# Shaping a minibinder against a DUF952 protein

The target was a DUF952 domain-containing protein from Bacteroidota.

Target sequence, possibly a single domain: MMLLHHIVTPEWWAKFEGLSHYESETLAQETFIHFSTPEQVEGTLNRFFVGVPRLILLHINQDLLEAELKFESAGDHGVFPHLYGKLNMSAVTQVEVIQPDTDGIWKR

Starting binder sequence: SLYKEVLEYLKERLSKEEFDRMVDEQGPQVMRRMEYARKKGTKKLRRRVLESLIEQVRDLMESGRAPQ

Folding the sequences together gives this model.
């Protein structure tokens, strides 16, 4: 199983519970959903989500994705997985609630 | 006030375009995240939140999209 992740707010995620497909908040504007590899999660959290008390971390089986997955450069930050289309829920293997450490910093 | 201090800090570090984008799209989020950091009571966390907000808006301006 090739594991990928998606980071989403609980409020946004709640809109898609029980549906067959998920769309990120920016999918329409960007044409893709942002994913992270397991090694990229902590960095992404600490780049963009400091001061957020709770998030949802999706666990995604790459092999089950319906839409096209591309690994694309994000400048000096490395190569990130981008899903060009909606995320089929059948590829989501775990829905994890995550919170920062007591000092407010994300650790994975 | 915390709000005024946050806005002045961001104005010093962001272009006018970046600042305007942050206020228009991120304003309530900025204050919620800074209030979280204030309640934790550490100067380190407050600085980290500000850095995170700057990173986020600059990434939005660079691509029109966040790399998350």
């Amino acid at each position: 199983m090739m594991l990928l992740h998606h980071i989403v707010t609980p409020e946004w995620w709640a809109k898609f519970e029980g549906l067959s497909h998920y769309e990120s908040e920016t999918l329409a504007q960007e044409t893709f959903i942002h994913f992270s590899t397991p090694e990229q999660v902590e960095g992404t959290l600490n780049r963009f989500f400091v001061g957020v008390p709770r998030l949802i971390l999706l666990h995604i089986n790459q092999d089950l994705l319906e839409a096209e997955l591309k690994f694309e450069s994000a400048g000096d930050h490395g190569v990130f997985p981008h899903l060009y289309g909606k995320l089929n829920m059948s590829a989501v293997t775990q829905v994890e609630v995550i919170q920062p450490d007591t000092d407010g910093i994300w650790k994975r | 006030s915390l709000y005024k201090e946050v806005l002045e800090y961001l104005k010093e570090r962001l272009s006018k375009e970046e600042f305007d984008r942050m206020v228009d799209e991120q304003g309530p989020q900025v204050m919620r995240r800074m209030e979280y950091a204030r309640k934790k009571g550490t100067k380190k966390l407050r600085r980290r939140v500000l850095e995170s907000l700057i990173e986020q808006v600059r990434d939005l301006m660079e691509s029109g999209r966040a790399p998350q």

All structures and effects on binding came from computation, not from experiment.

## The third helix and the binder's loops

As a result of mutating binder aspartate 59 to asparagine and leucine 60 to arginine, predicted affinity increased. Asn59 lay against target Phe48 as Asp59 had, but without a charge beside the ring. Leu60 had lacked a steady partner, whereas Arg60 grazed target Glu25 and Gln29. Either mutation could have helped, and both were kept in the template, the best design so far, on which the next variant was built.

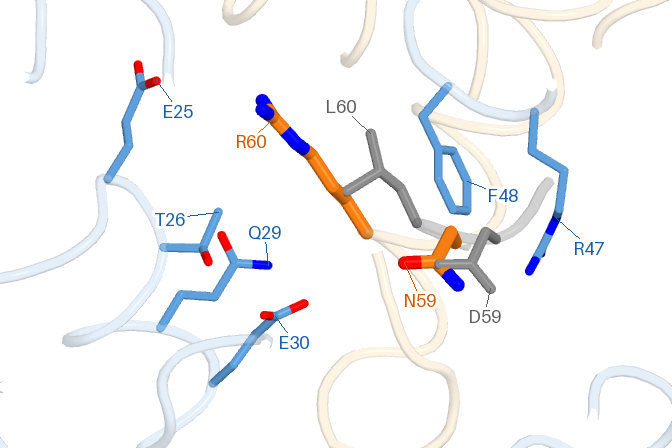
Aspartate 59 to asparagine and leucine 60 to arginine, with old side chains gray, new ones orange, and target residues including Glu25, Gln29 and Phe48 blue. Throughout, dashed lines are the polar contacts of just the one model drawn; only those that persist from model to model count as bonds in the text.

Binding-wise, the variant with threonine 42 to serine and glutamine 68 to serine was predicted to be greatly improved. Neither loop serine held a contact, although Gln68 had rested on target His34. Instead, binder Ser63 gained packing and a hydrogen bond with target Glu30. Shortening residue 68 may have let the helix end settle, but the two mutations were not separated. Both entered the template.

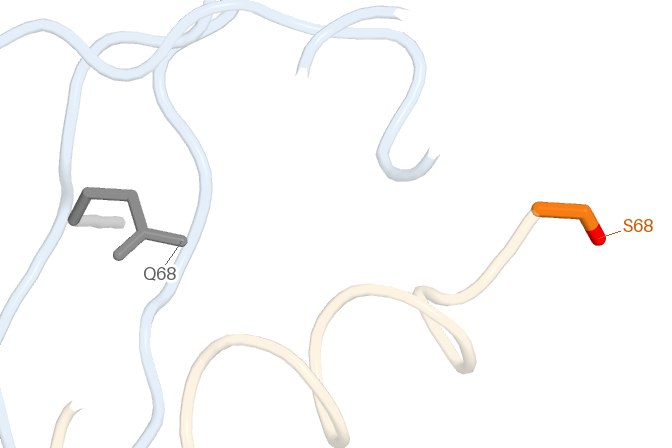
Glutamine 68 to serine, with the old binder overlaid on the new pose and no target residue near enough to draw.

## The helices facing target Arg47 to Pro53

Tyrosine 36 to glutamate and glutamate 55 to arginine, when placed in the template, seemed highly unfavorable to predicted binding. No reliable pose emerged, and the template stood. On the second helix, Tyr36 had covered target Gly51, Pro53 and Gly104. On the third, Glu55 had touched target Phe48 and formed a salt bridge with target Arg47. Losing the ring and setting two positive charges together were both plausible costs.

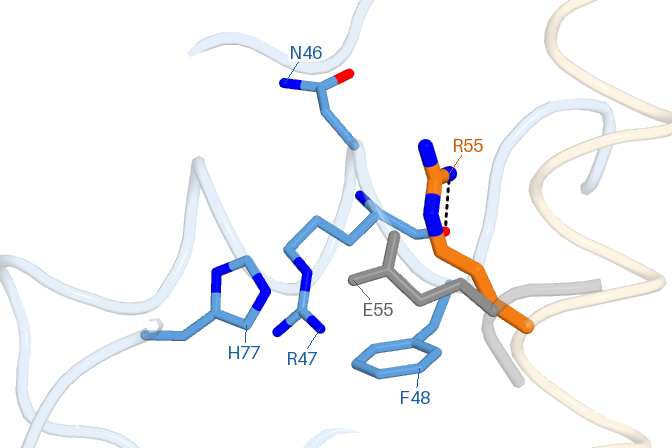
Glutamate 55 to arginine, with target Asn46, Arg47, Phe48 and His77.

If arginine 21 to tyrosine and valine 49 to phenylalanine were introduced, binding was expected to weaken sharply, so neither was kept. Arg21, on the second helix, had hydrogen-bonded to target Gln29, and Val49, on the third, had packed against target Val50. A phenyl ring may have been too bulky there, but the variant could not be placed with confidence.

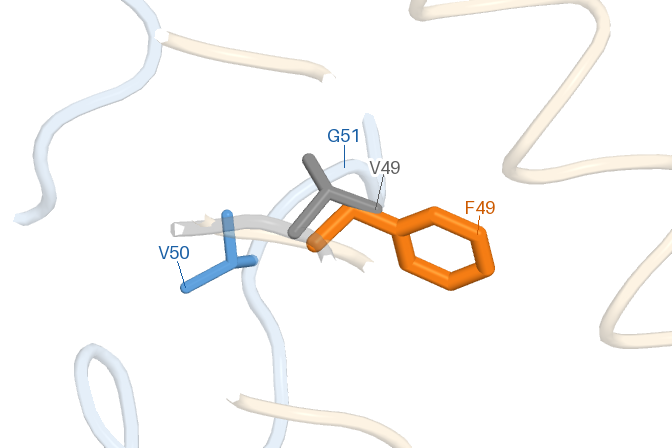
Valine 49 to phenylalanine, beside target Val50 and Gly51.

Next to the template, the variant with arginine 21 to methionine and valine 49 to tyrosine was predicted to bind far worse, and it was dropped. Met21 lost the bond to target Gln29. Tyr49 still met target Val50, but the binder shifted, and its Arg48 bonded to the backbone of target Gly104. Binder Arg33, Tyr36 and Ser52 lost contacts with target Phe49, Gly104 and Phe48, respectively. Crowding at position 49 was again plausible, though both aromatic substitutions had coincided with the loss of Arg21.

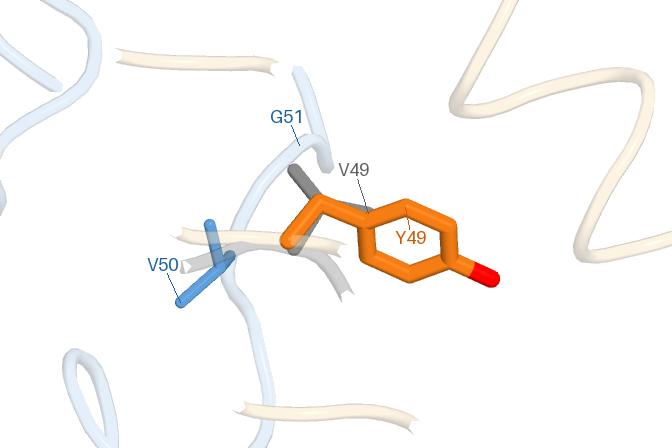
Valine 49 to tyrosine, beside target Val50 and Gly51.

As a result of mutating arginine 33 to alanine and arginine 60 to alanine, computed affinity fell steeply, and the template was retained. From the second helix, Arg33 had hydrogen-bonded to the backbone of target Phe48 and Val50 while lying along Phe49, Gly51 and Val52. Ala33 reached only target Gly51. Binder Ser52 also lost its bonds to target Phe48 and Phe49, although binder Gln56 gained one to the Phe48 backbone. Arg60 had merely brushed the target, so Arg33 seemed the likelier source of the loss, without being isolated.

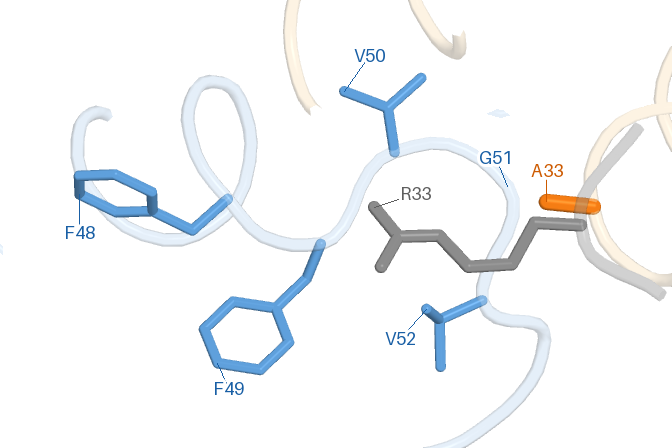
Arginine 33 to alanine, against target Phe48 through Val52.

Binding-wise, the variant with tyrosine 36 to glutamate and asparagine 59 back to aspartate was modelled as severely impaired. It had no dependable pose and was discarded. Asp59 had been compatible with a bound pose in the starting design, which cast more suspicion on Glu36. A flat ring can lie across glycine and proline, whereas a carboxylate there would have to shed water for little return.

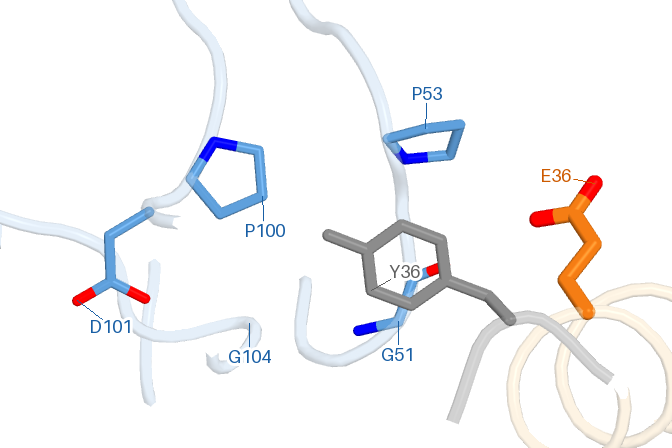
Tyrosine 36 to glutamate, with target residues including Gly51, Pro53, Asp101 and Gly104.

## Along the second helix

Arginine 21 to tyrosine and lysine 40 to leucine together appeared strongly unfavorable to predicted binding and were not adopted. Tyr21 only skimmed target Gln29, to which Arg21 had bonded. Lys40 had donated a hydrogen bond to the backbone of target Thr102, which a leucine side chain cannot do, and Leu40 sat loosely by target Thr102 through Gly104. Binder Tyr36 also left target Gly104. Both mutations had traded a hydrogen bond for a faint contact, which probably explained the result.

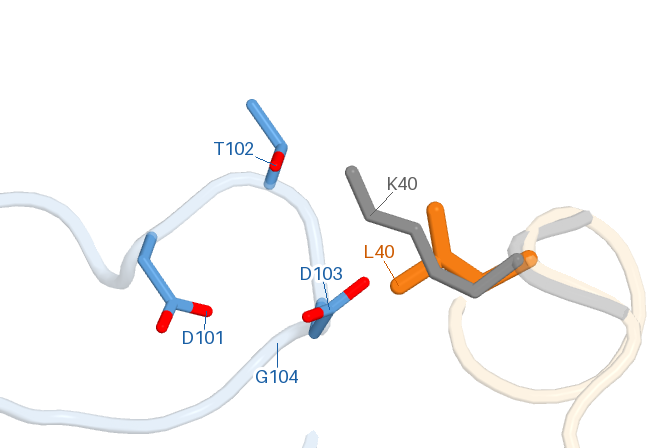
Lysine 40 to leucine, beside target Asp101 through Gly104.

If binder glycine 27 to isoleucine and glutamine 29 to glutamate were introduced, binding was predicted to stay about the same, and the template was not replaced. Neither original residue had a stable partner, and afterward only binder Glu29 grazed target Val52. The contacts of binder Arg33 with target Phe49, Tyr36 with target Gly104 and Ser52 with target Phe48 disappeared at no evident cost. Those same losses were therefore unlikely to explain the earlier Met21 and Tyr49 result by themselves.

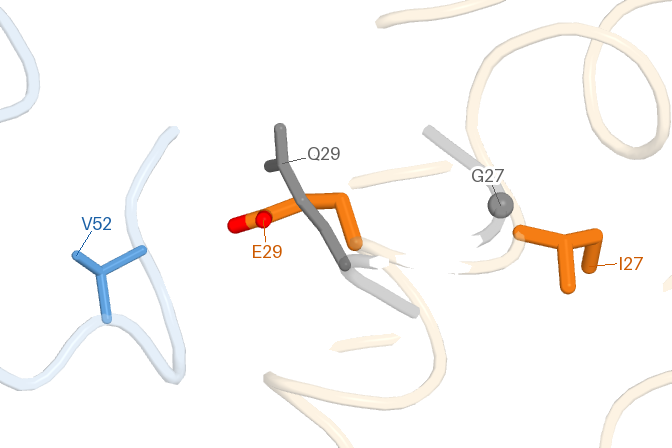
Binder glutamine 29 to glutamate and glycine 27 to isoleucine, with target Val52.

## Around target Val50 and out toward Glu30

Compared with the template, the variant with arginine 33 to histidine and serine 52 to glutamine bound far worse in the prediction. It gave no trustworthy pose and was set aside. From the third helix, Ser52 had hydrogen-bonded to the target backbone from Arg47 through Val50. Glutamine was probably too long for that close approach, and histidine too short to reproduce arginine's bonds.

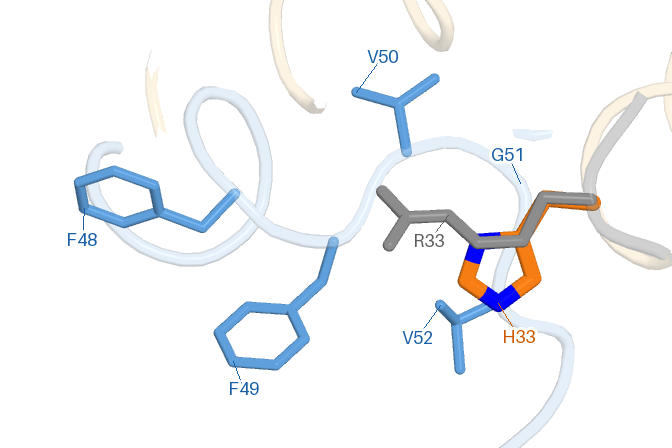
Arginine 33 to histidine, overlaid on the template's pose, with target Phe48 through Val52.

As a result of mutating binder arginine 21 to lysine and arginine 48 to valine, predicted affinity dropped greatly, and both arginines stayed. Lys21 kept the charge but not the bond to target Gln29. On the third helix, Arg48 had leaned on target Val50, whereas Val48 met target Asn46 and Ile105 in a shifted pose. Binder Arg33 now bonded to the backbone of target Arg47 and no longer to that of Val50. The new contacts apparently did not compensate for the displacement.

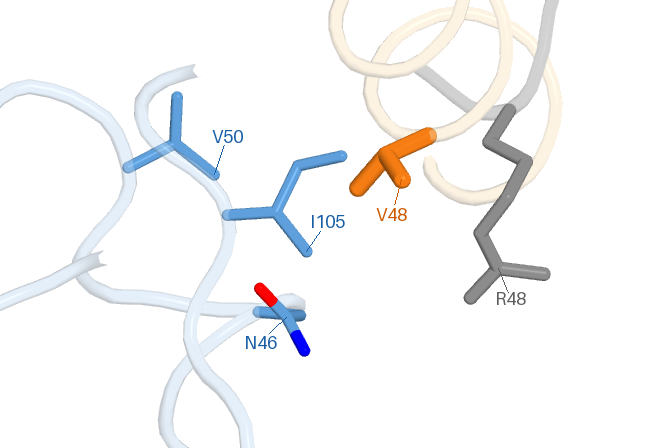
Arginine 48 to valine, with the old binder overlaid on the new pose beside target Asn46, Val50 and Ile105.

In terms of modelled binding, the variant with lysine 40 to isoleucine and serine 63 to histidine was badly impaired and went no further. Like leucine, Ile40 forfeited the bond to target Thr102 and hardly touched that loop. His63 lost the serine's hold on target Glu30, perhaps because the ring could not fit where the hydroxyl had. Binder Ser52 also lost its bonds to target Phe49 and Val50, suggesting that the disturbance reached the center of the interface.

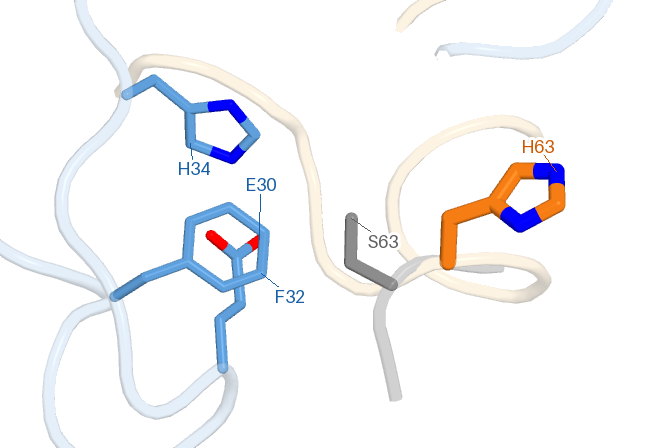
Serine 63 to histidine, with target Glu30, Phe32 and His34.

Arginine 33 to lysine and tyrosine 36 to histidine, placed in the template, seemed very unfavorable to computed binding and were rejected. Lys33 still lay on target Gly51 and Val52 but made no backbone bonds, and His36 kept target Gly51 and Pro53. The binder moved, and its Ser52 lost the bonds to target Phe48 through Val50. New contacts formed elsewhere, including binder Ala66 with target His34 and binder Pro67 with target Phe48. Preserving a charge and a ring was apparently insufficient, perhaps because lysine lacks arginine's broad fan of hydrogen-bond donors.

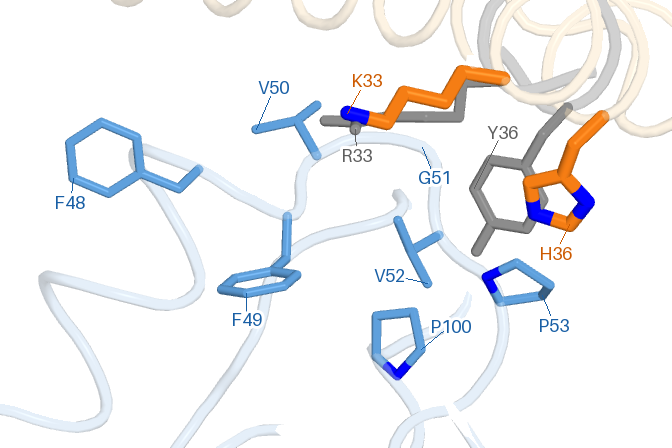
Arginine 33 to lysine and tyrosine 36 to histidine, with target Phe48 through Pro53 and Pro100.

If arginine 21 to isoleucine and serine 52 to phenylalanine were introduced, binding was expected to become far weaker. No convincing pose was found, and the template stood. Neither new side chain could supply the hydrogen bonds of the old one, and a phenyl ring at position 52 would probably have pushed the third helix off the target backbone.

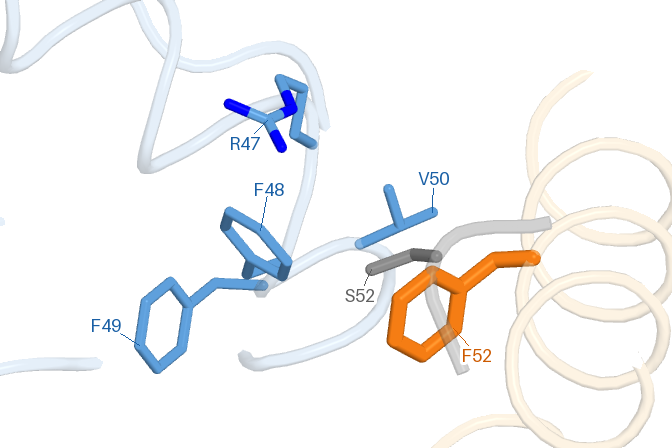
Serine 52 to phenylalanine, against target Arg47 through Val50.

Next to the template, the variant with binder arginine 33 to leucine and arginine 48 to valine was computed to bind much worse and was not kept. Its placement was too uncertain to reveal new contacts. Leucine could imitate arginine's nonpolar stem but not its bonds to the target backbone, and valine may have been too short to replace the packing of Arg48 on target Val50.

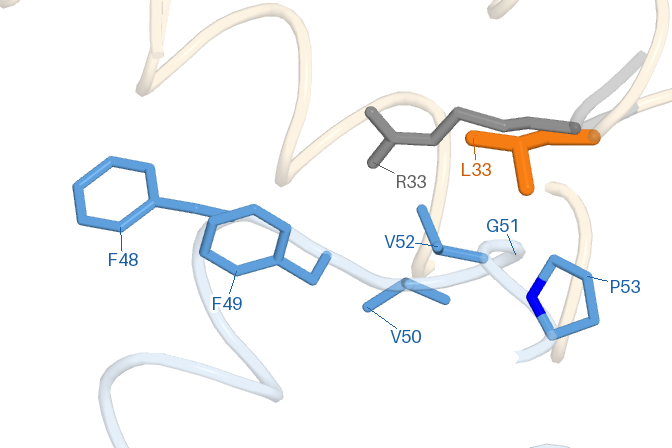
Arginine 33 to leucine, overlaid on the template's pose, with target Phe48 through Pro53.

As a result of mutating leucine 45 to tyrosine and serine 63 to lysine, both on the third helix, predicted affinity decreased sharply, and the template remained. Leu45 had touched target Gly104. Tyr45 also reached target Val50 and Gly51 and bonded to the backbone of both glycines, while binder Val49 gained contact with target Gly51. Lys63, however, gave up target Glu30 and only grazed Ala74. That loss may have outweighed the gains, but the contacts alone did not settle the cause.

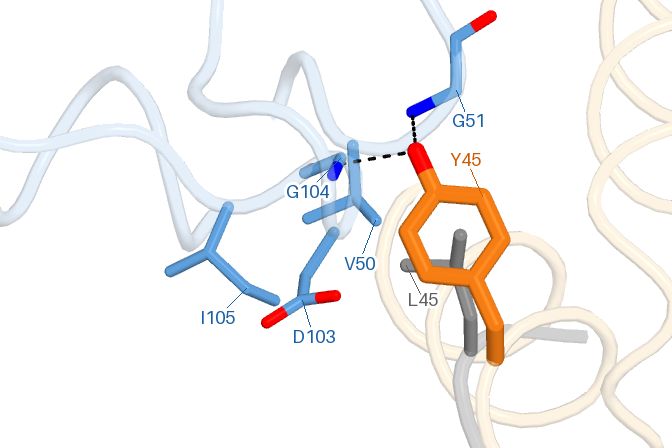
Leucine 45 to tyrosine, with target residues including Val50, Gly51 and Gly104.

## The interface as a whole

The best design combined aspartate 59 to asparagine, leucine 60 to arginine, threonine 42 to serine and glutamine 68 to serine. It was predicted to bind far better than the start, with a confidently modelled interface.

Final binder sequence: SLYKEVLEYLKERLSKEEFDRMVDEQGPQVMRRMEYARKKGSKKLRRRVLESLIEQVRNRMESGRAPS

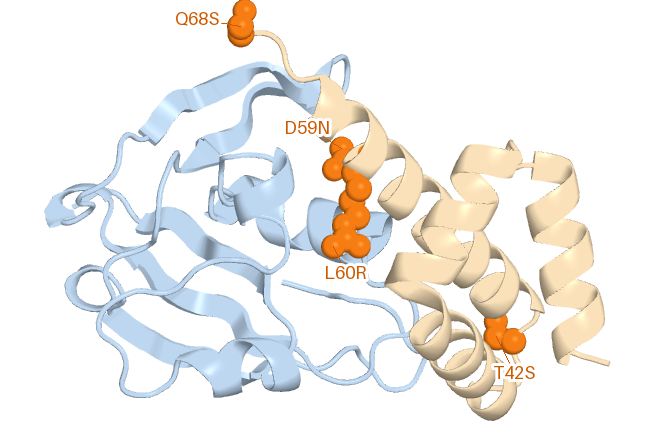
The final complex, with the target pale blue, the binder pale orange and side chains that differ from the start as orange spheres.

The predictions favored a binder that hydrogen-bonded to the target backbone from Arg47 through Val50, using a long arginine at 33 and a small serine at 52. Around these, the favored binder laid aromatic Tyr36 over target Gly51 and Pro53, Leu45 on target Gly104, Arg48 and compact Val49 on target Val50, and neutral Gln56 and Asn59 on target Phe48. Polar side chains completed the interface: Arg21 reached target Gln29, Lys40 target Thr102, Glu55 target Arg47, and Ser63 target Glu30.

The predictions disfavored variants with added bulk at binder positions 49, 52 or 63, an acid at 36, a positive charge at 55, a nonpolar residue at 40, or replacements for the arginines at 21, 33 and 48. Because mutations came in pairs, each preference remained an inference. The predicted gains came from adjusting the periphery while leaving the central hydrogen bonds intact.